# Recognition of a DUF2237 protein by a nanobody

The surface that the nanobody covered on this DUF2237 domain-containing protein, from Dikarya, was built mostly of loops, with smaller contributions from helices and strands. It presented a mixture of aromatic, aliphatic, polar and charged side chains.

Target sequence: MSKSLNVFKQPLTLHSTTPLTGYLRTGYCEVPASDFGNHAIAAEVTEEFLDFTAKQGNDLRPIPGMKGGCKWCLCASRWLEAFEARERDPSGEKIVPKVWLSATNEKALGKVRLEDLRAFAVDGKE

Starting nanobody sequence: EVQLVESGGGLVQPGGSLTLSCAASGFTFSNYDMAWYRQAPGKKRELVAGVSPGGDTSYMDSVKGRFTISRDNAKNSVYLQMNSLRAEDTAVYYCAARDHILIRPEFDYWGQGTLVTVSS

Residues were numbered sequentially along each chain, without an antibody numbering scheme. All structures were computational predictions, and each outcome was calculated from the modelled interface rather than measured.

Each mutant was made from the running best and compared with it. The first running best was the starting nanobody, which could not be placed reliably on the target.

## G50Y

Binder G50, a CDR2 residue with no assignable contacts, became tyrosine. The mutation was predicted to be damaging and was dropped. The mutant's placement was also uncertain, although an aromatic ring may have needed room that glycine did not.

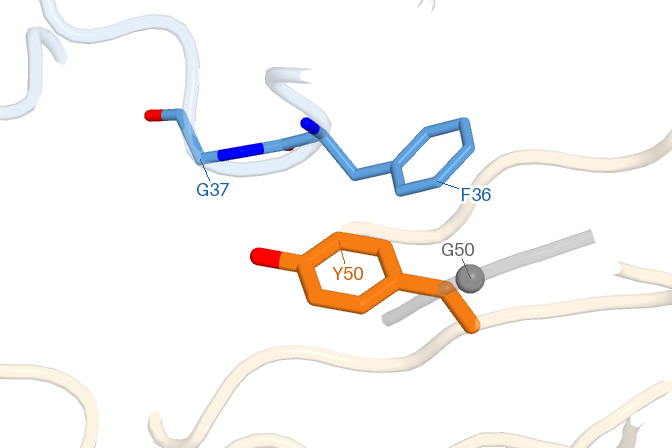
G50Y is shown with target F36 and G37, with the old residue in gray, the new side chain in orange and the target residues in blue. Here and below, any dashes link polar atoms that lie close in one sampled model; the discussion ignores those that don't recur across predictions.

## D56L

Leucine replaced binder D56 in CDR2, removing a negative charge whose partners were unknown. This was predicted to be tolerated, without gain, and aspartate stayed. Since neither design had a dependable pose, the tie said little about what aspartate could do in a formed interface.

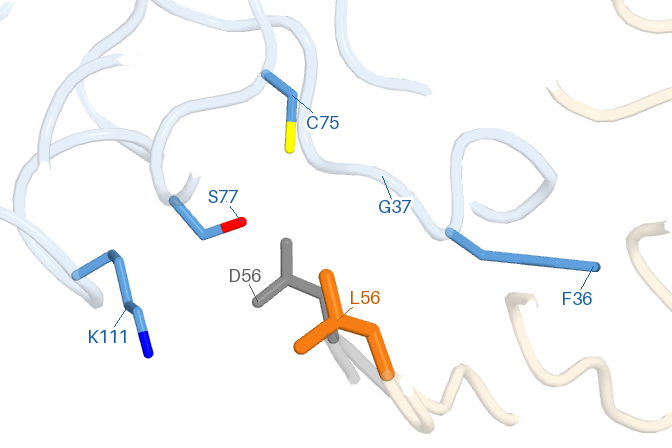
D56L is shown with target F36, G37, C75, S77 and K111.

## R104G

In CDR3, binder R104, which had no established partner, was cut back to glycine. The modelled interface was essentially unchanged, and arginine was retained. The pose remained unresolved, and the long cationic side chain appeared to contribute little in this background.

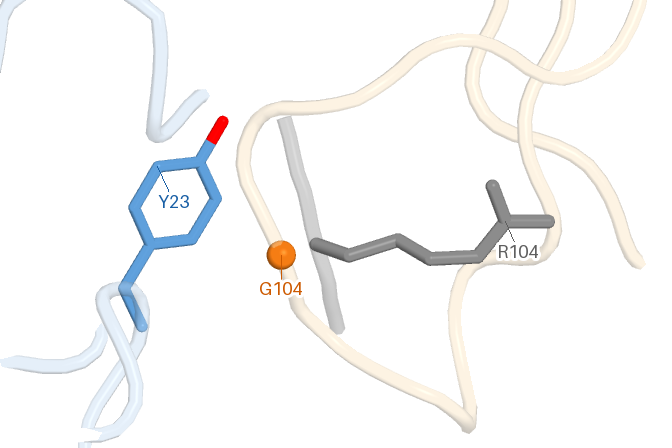
R104G is shown with target Y23.

## T57V

Valine replaced binder T57 in CDR2, exchanging a hydroxyl of unknown role for a methyl group. The mutation was predicted to be tolerated but was not carried forward. No reliable contacts emerged, and the similar shapes of the two residues may explain the indifference.

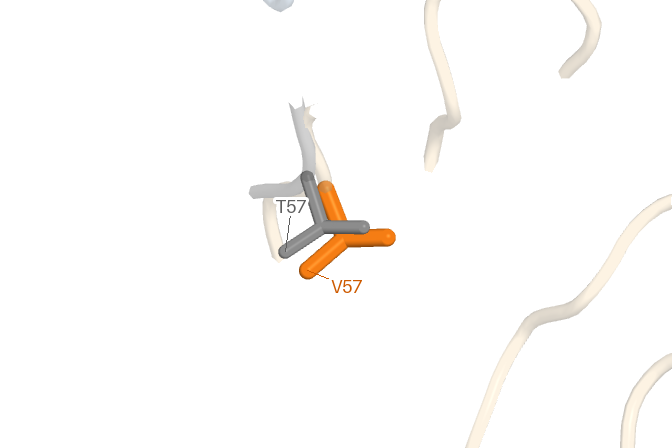
T57V is shown with no target residue near enough to draw.

## G50F, R98D and H100V

This mutant combined G50F in the binder's CDR2 with a charge reversal, R98D, and H100V in CDR3. None of the old residues had defined contacts. The modelled interface deteriorated, and the set was discarded. The mutant had no trustworthy pose, and the loss could not be traced to one mutation.

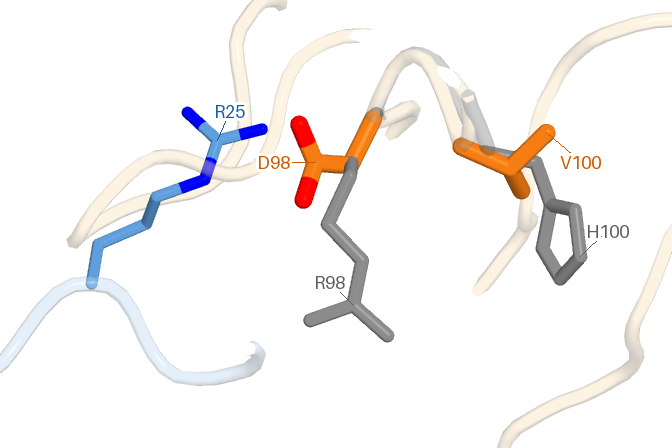
R98D and H100V are shown with target R25, with the old binder superimposed on the new pose.

## I101E

Binder I101, a hydrophobic CDR3 residue of uncertain surroundings, became glutamate. The charge was predicted to be tolerated, and the running best stood. Placement stayed doubtful, but the tie suggested that little depended on isoleucine's hydrophobic bulk.

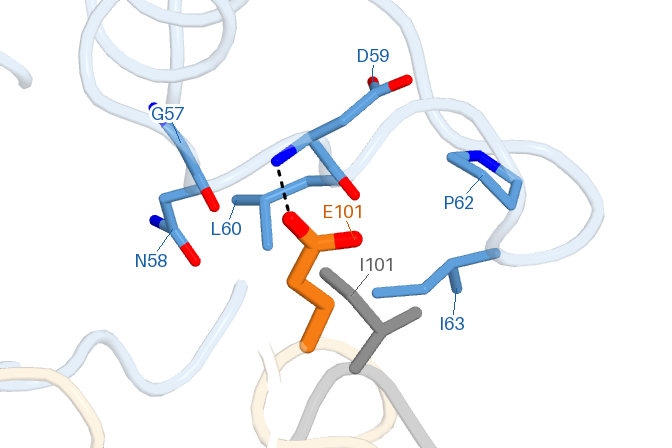
I101E is shown with target G57, N58, D59, L60, P62 and I63.

## A35R

Arginine replaced binder A35 in CDR1, a small residue with no contacts yet defined. The change was predicted to be damaging, so alanine remained. No dependable pose explained the loss, which could have reflected either size or charge.

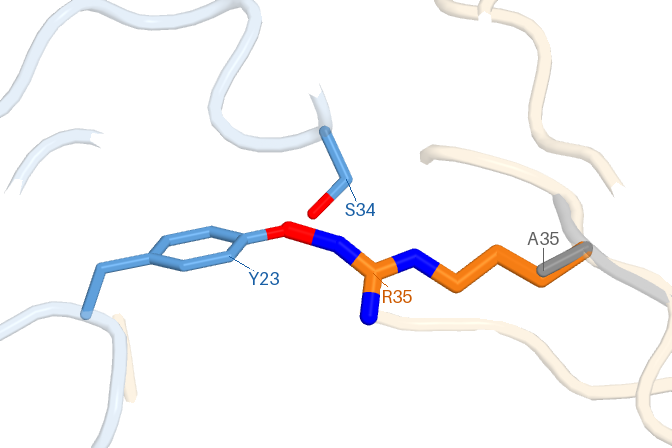
A35R is shown with target Y23 and S34, with the old binder overlaid on the new pose.

## G50I

Binder G50, still without known partners, was changed to isoleucine. The modelled interface deteriorated, and glycine was kept. Contacts again could not be assigned, but losses with both a branched aliphatic group and an aromatic ring suggested limited space.

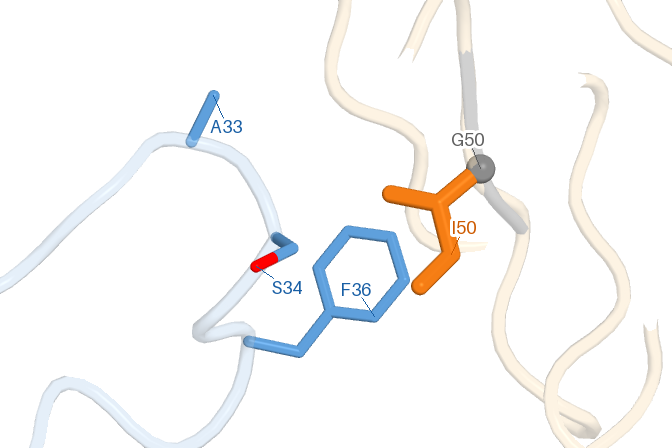
G50I is shown with target A33, S34 and F36, with the old binder superimposed on the new pose.

## G50D, I103L and R104Y

G50D in the binder's CDR2 was joined by I103L and R104Y in CDR3, all at positions with unresolved contacts. Together they were predicted to be damaging, and none was retained. The pose stayed uncertain. The loss matched earlier replacements of G50, although the CDR3 mutations could also have contributed.

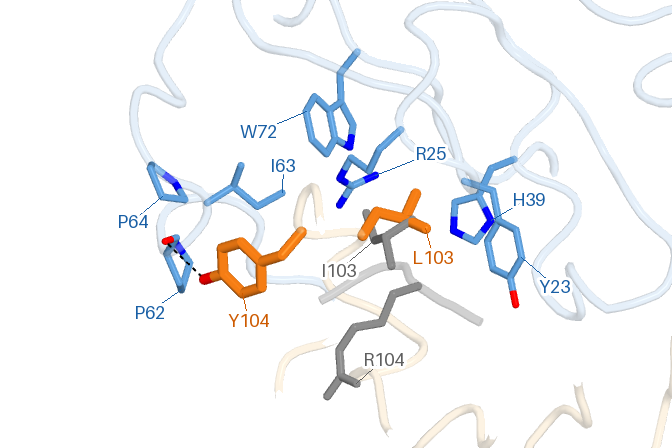
I103L and R104Y are shown with target residues including Y23, R25, H39 and W72.

## P105F

Phenylalanine replaced binder P105 in CDR3, whose neighbours on the target were undetermined. The modelled interface deteriorated, and proline stayed. There were no reliable contacts to interpret, but proline restricts the backbone, and its removal may have loosened the loop.

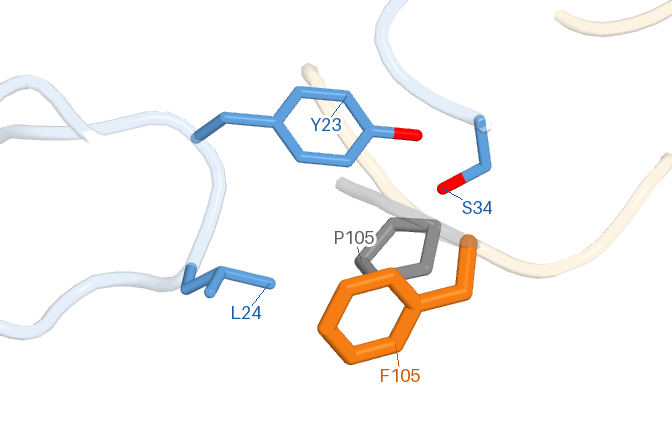
P105F is shown with target Y23, L24 and S34.

## G50F, R98W and R104M

Three binder positions without assigned partners received hydrophobic side chains: G50F in CDR2, and R98W and R104M in CDR3. The combination was predicted to be damaging and was set aside. The extra nonpolar surface did not settle the pose, and the individual effects could not be separated.

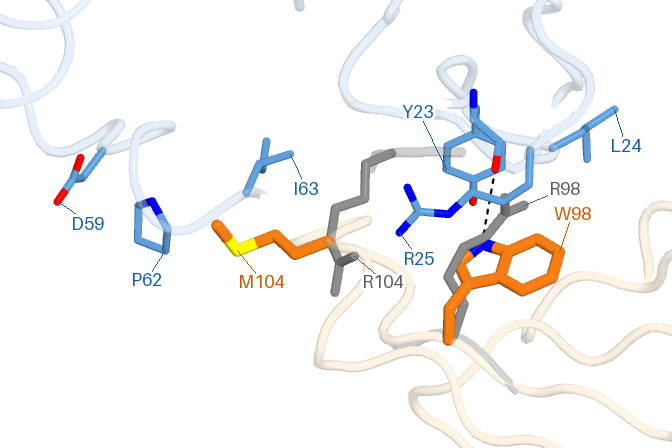
R98W and R104M are shown with target residues including Y23, R25, D59 and I63, with the old binder overlaid on the new pose.

## D33S, G50N and I103M

This mutant altered each binder CDR in turn, through D33S, G50N and I103M, at sites whose contacts were unknown. The modelled interface deteriorated, leaving the running best in place. The mutant could not be positioned with confidence. A side chain at position 50 was again a plausible cause, though not an isolated one.

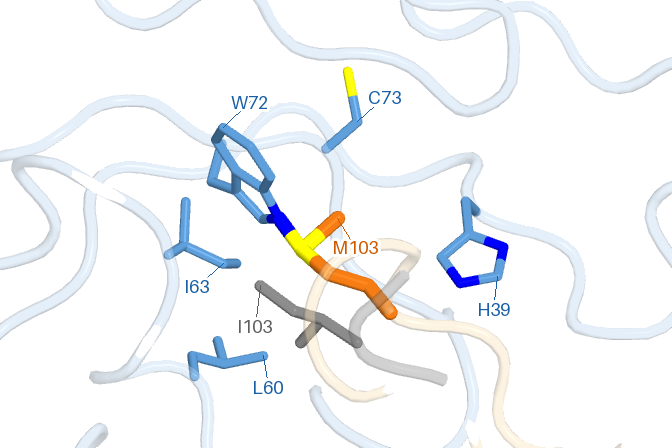
I103M is shown with target H39, L60, I63, W72 and C73, with the old binder superimposed on the new pose.

## G54M

Binder G54, a CDR2 residue with no assignable contacts, became methionine. The mutation was predicted to be advantageous, and this mutant became the running best. The nanobody now took a defined pose, with M54 resting against target S77 and R78 in a helix. Methionine's flexible, nonpolar chain can lie along the aliphatic part of an arginine, and such packing may have anchored CDR2.

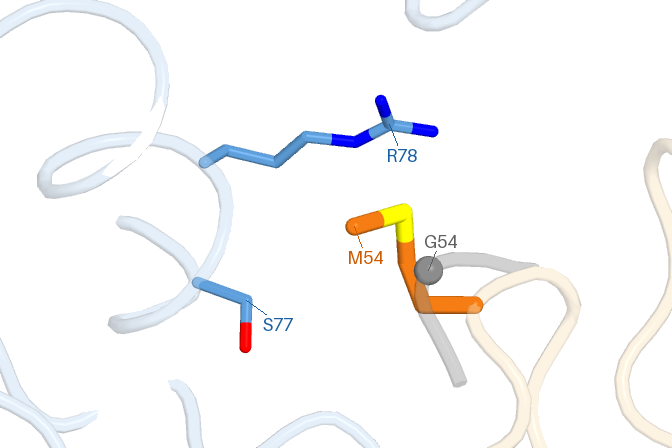
G54M is shown with target S77 and R78.

## I101P

Proline replaced binder I101 in CDR3, which had lain against target loop residues N58, L60 and I63. The modelled interface improved greatly, and I101P joined G54M in the running best.

P101 kept only the contact with target N58, so the contacts alone did not explain the gain. Proline may have held CDR3 in a shape that suited the target. That reading agreed with the earlier tolerance of glutamate, which had suggested that the isoleucine side chain was dispensable.

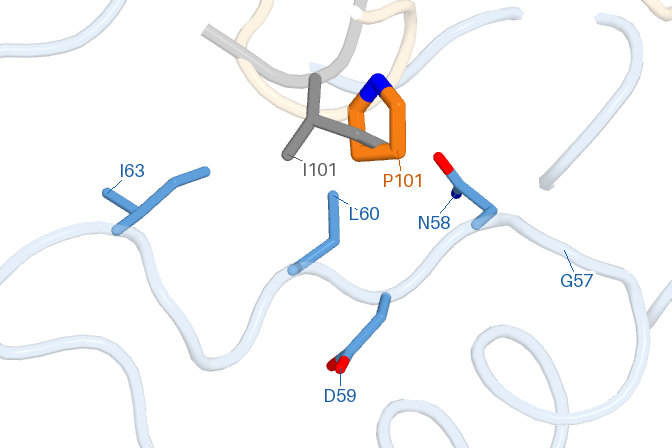
I101P is shown with target G57, N58, D59, L60 and I63.

## D33T, S52G and R104Y

The binder received D33T in CDR1, S52G in CDR2 and R104Y in CDR3. D33 had rested against target F36, S52 had grazed the same residue, and R104 had made slight contact with target Y23 and R25. The set was predicted to be severely damaging and was rejected.

The defined pose was lost. Disturbing two neighbours of target F36 at once offered a plausible reason, but R104Y, which was never tried alone, could not be excluded.

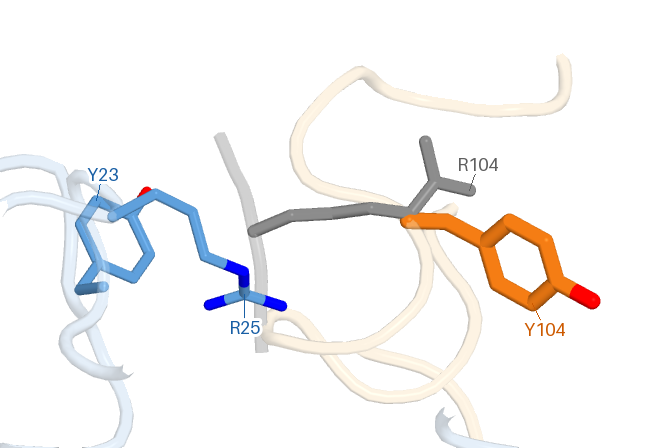
R104Y is shown with target Y23 and R25, with the mutant overlaid on the earlier design's pose.

## G50E

Glutamate replaced binder G50, which in the running best lay just within reach of target F36. The modelled interface deteriorated sharply, and glycine was retained. The mutant could no longer be placed reliably. Tyrosine, isoleucine and glutamate had each been unfavorable alone despite their different chemistry, which suggested that glycine left necessary space, probably for the target's F36 ring.

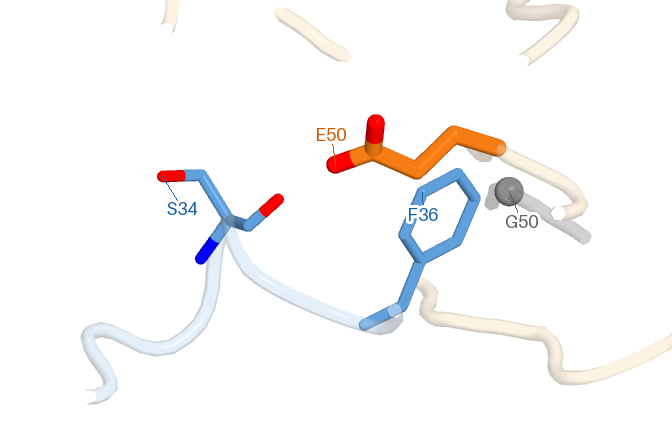
G50E is shown with target S34 and F36.

## N31T, D99Y and H100A

N31T in the binder's CDR1 accompanied D99Y and H100A in CDR3. N31 had lain against target G57, D99 had lacked a consistent partner, and H100 had brushed target H39, N58, C75 and R78. The modelled interface improved, and all three mutations entered the running best.

T31 preserved the contact with target G57, Y99 lightly touched target D59, and A100 made no persistent contact. Removing a negative charge near target D59 may have helped, as may replacing a loosely fitted histidine, but no mutant isolated either effect.

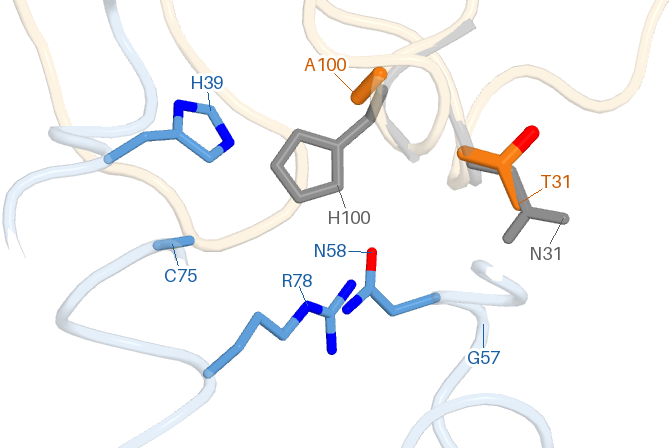
H100A and N31T are shown with target H39, G57, N58, C75 and R78.

## The design with N31T, G54M, D99Y, H100A and I101P

The overall best design carried these five mutations. Its interface was modelled with confidence and was greatly improved over that of the starting nanobody.

Final sequence: EVQLVESGGGLVQPGGSLTLSCAASGFTFSTYDMAWYRQAPGKKRELVAGVSPMGDTSYMDSVKGRFTISRDNAKNSVYLQMNSLRAEDTAVYYCAARYAPLIRPEFDYWGQGTLVTVSS

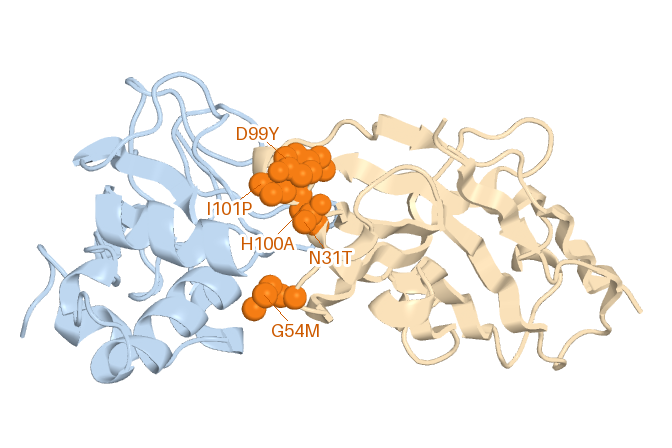
The whole final complex is shown with the target in pale blue, the binder in pale orange and the side chains that differ from the start as orange spheres.

## What the predictions favored

The predictions favored a binder that surrounded target F36. Binder D33, A35, S52, F107 and framework L47 all met this residue, and L47 also lay against target S34. Small residues seemed to suit this region, particularly glycine at binder position 50 and alanine at 35.

CDR3 engaged a second aromatic residue, target Y23, through binder R98, I103 and P105. R98 hydrogen-bonded to target Y23 and to the backbone of S34. The hydrophobic I103 also reached target H39 and W72, while binder L102 and I103 made backbone hydrogen bonds to target R25. Proline was preferred to isoleucine at binder position 101 and to phenylalanine at 105, possibly because it constrained the loop.

In CDR2, the model favored a flexible, nonpolar methionine at 54, which in the final design lay against target S77, R78 and E81. Binder D56 formed a hydrogen bond with target S77 and a salt bridge with K111, so an acidic residue suited that site, although leucine had been tolerated before the pose was defined. Binder S58 added a hydrogen bond to the backbone of target A33.

The predictions argued against arginine at binder position 35, against the combination of D33T, S52G and R104Y, and most consistently against replacing G50, since every mutant that did so fared worse.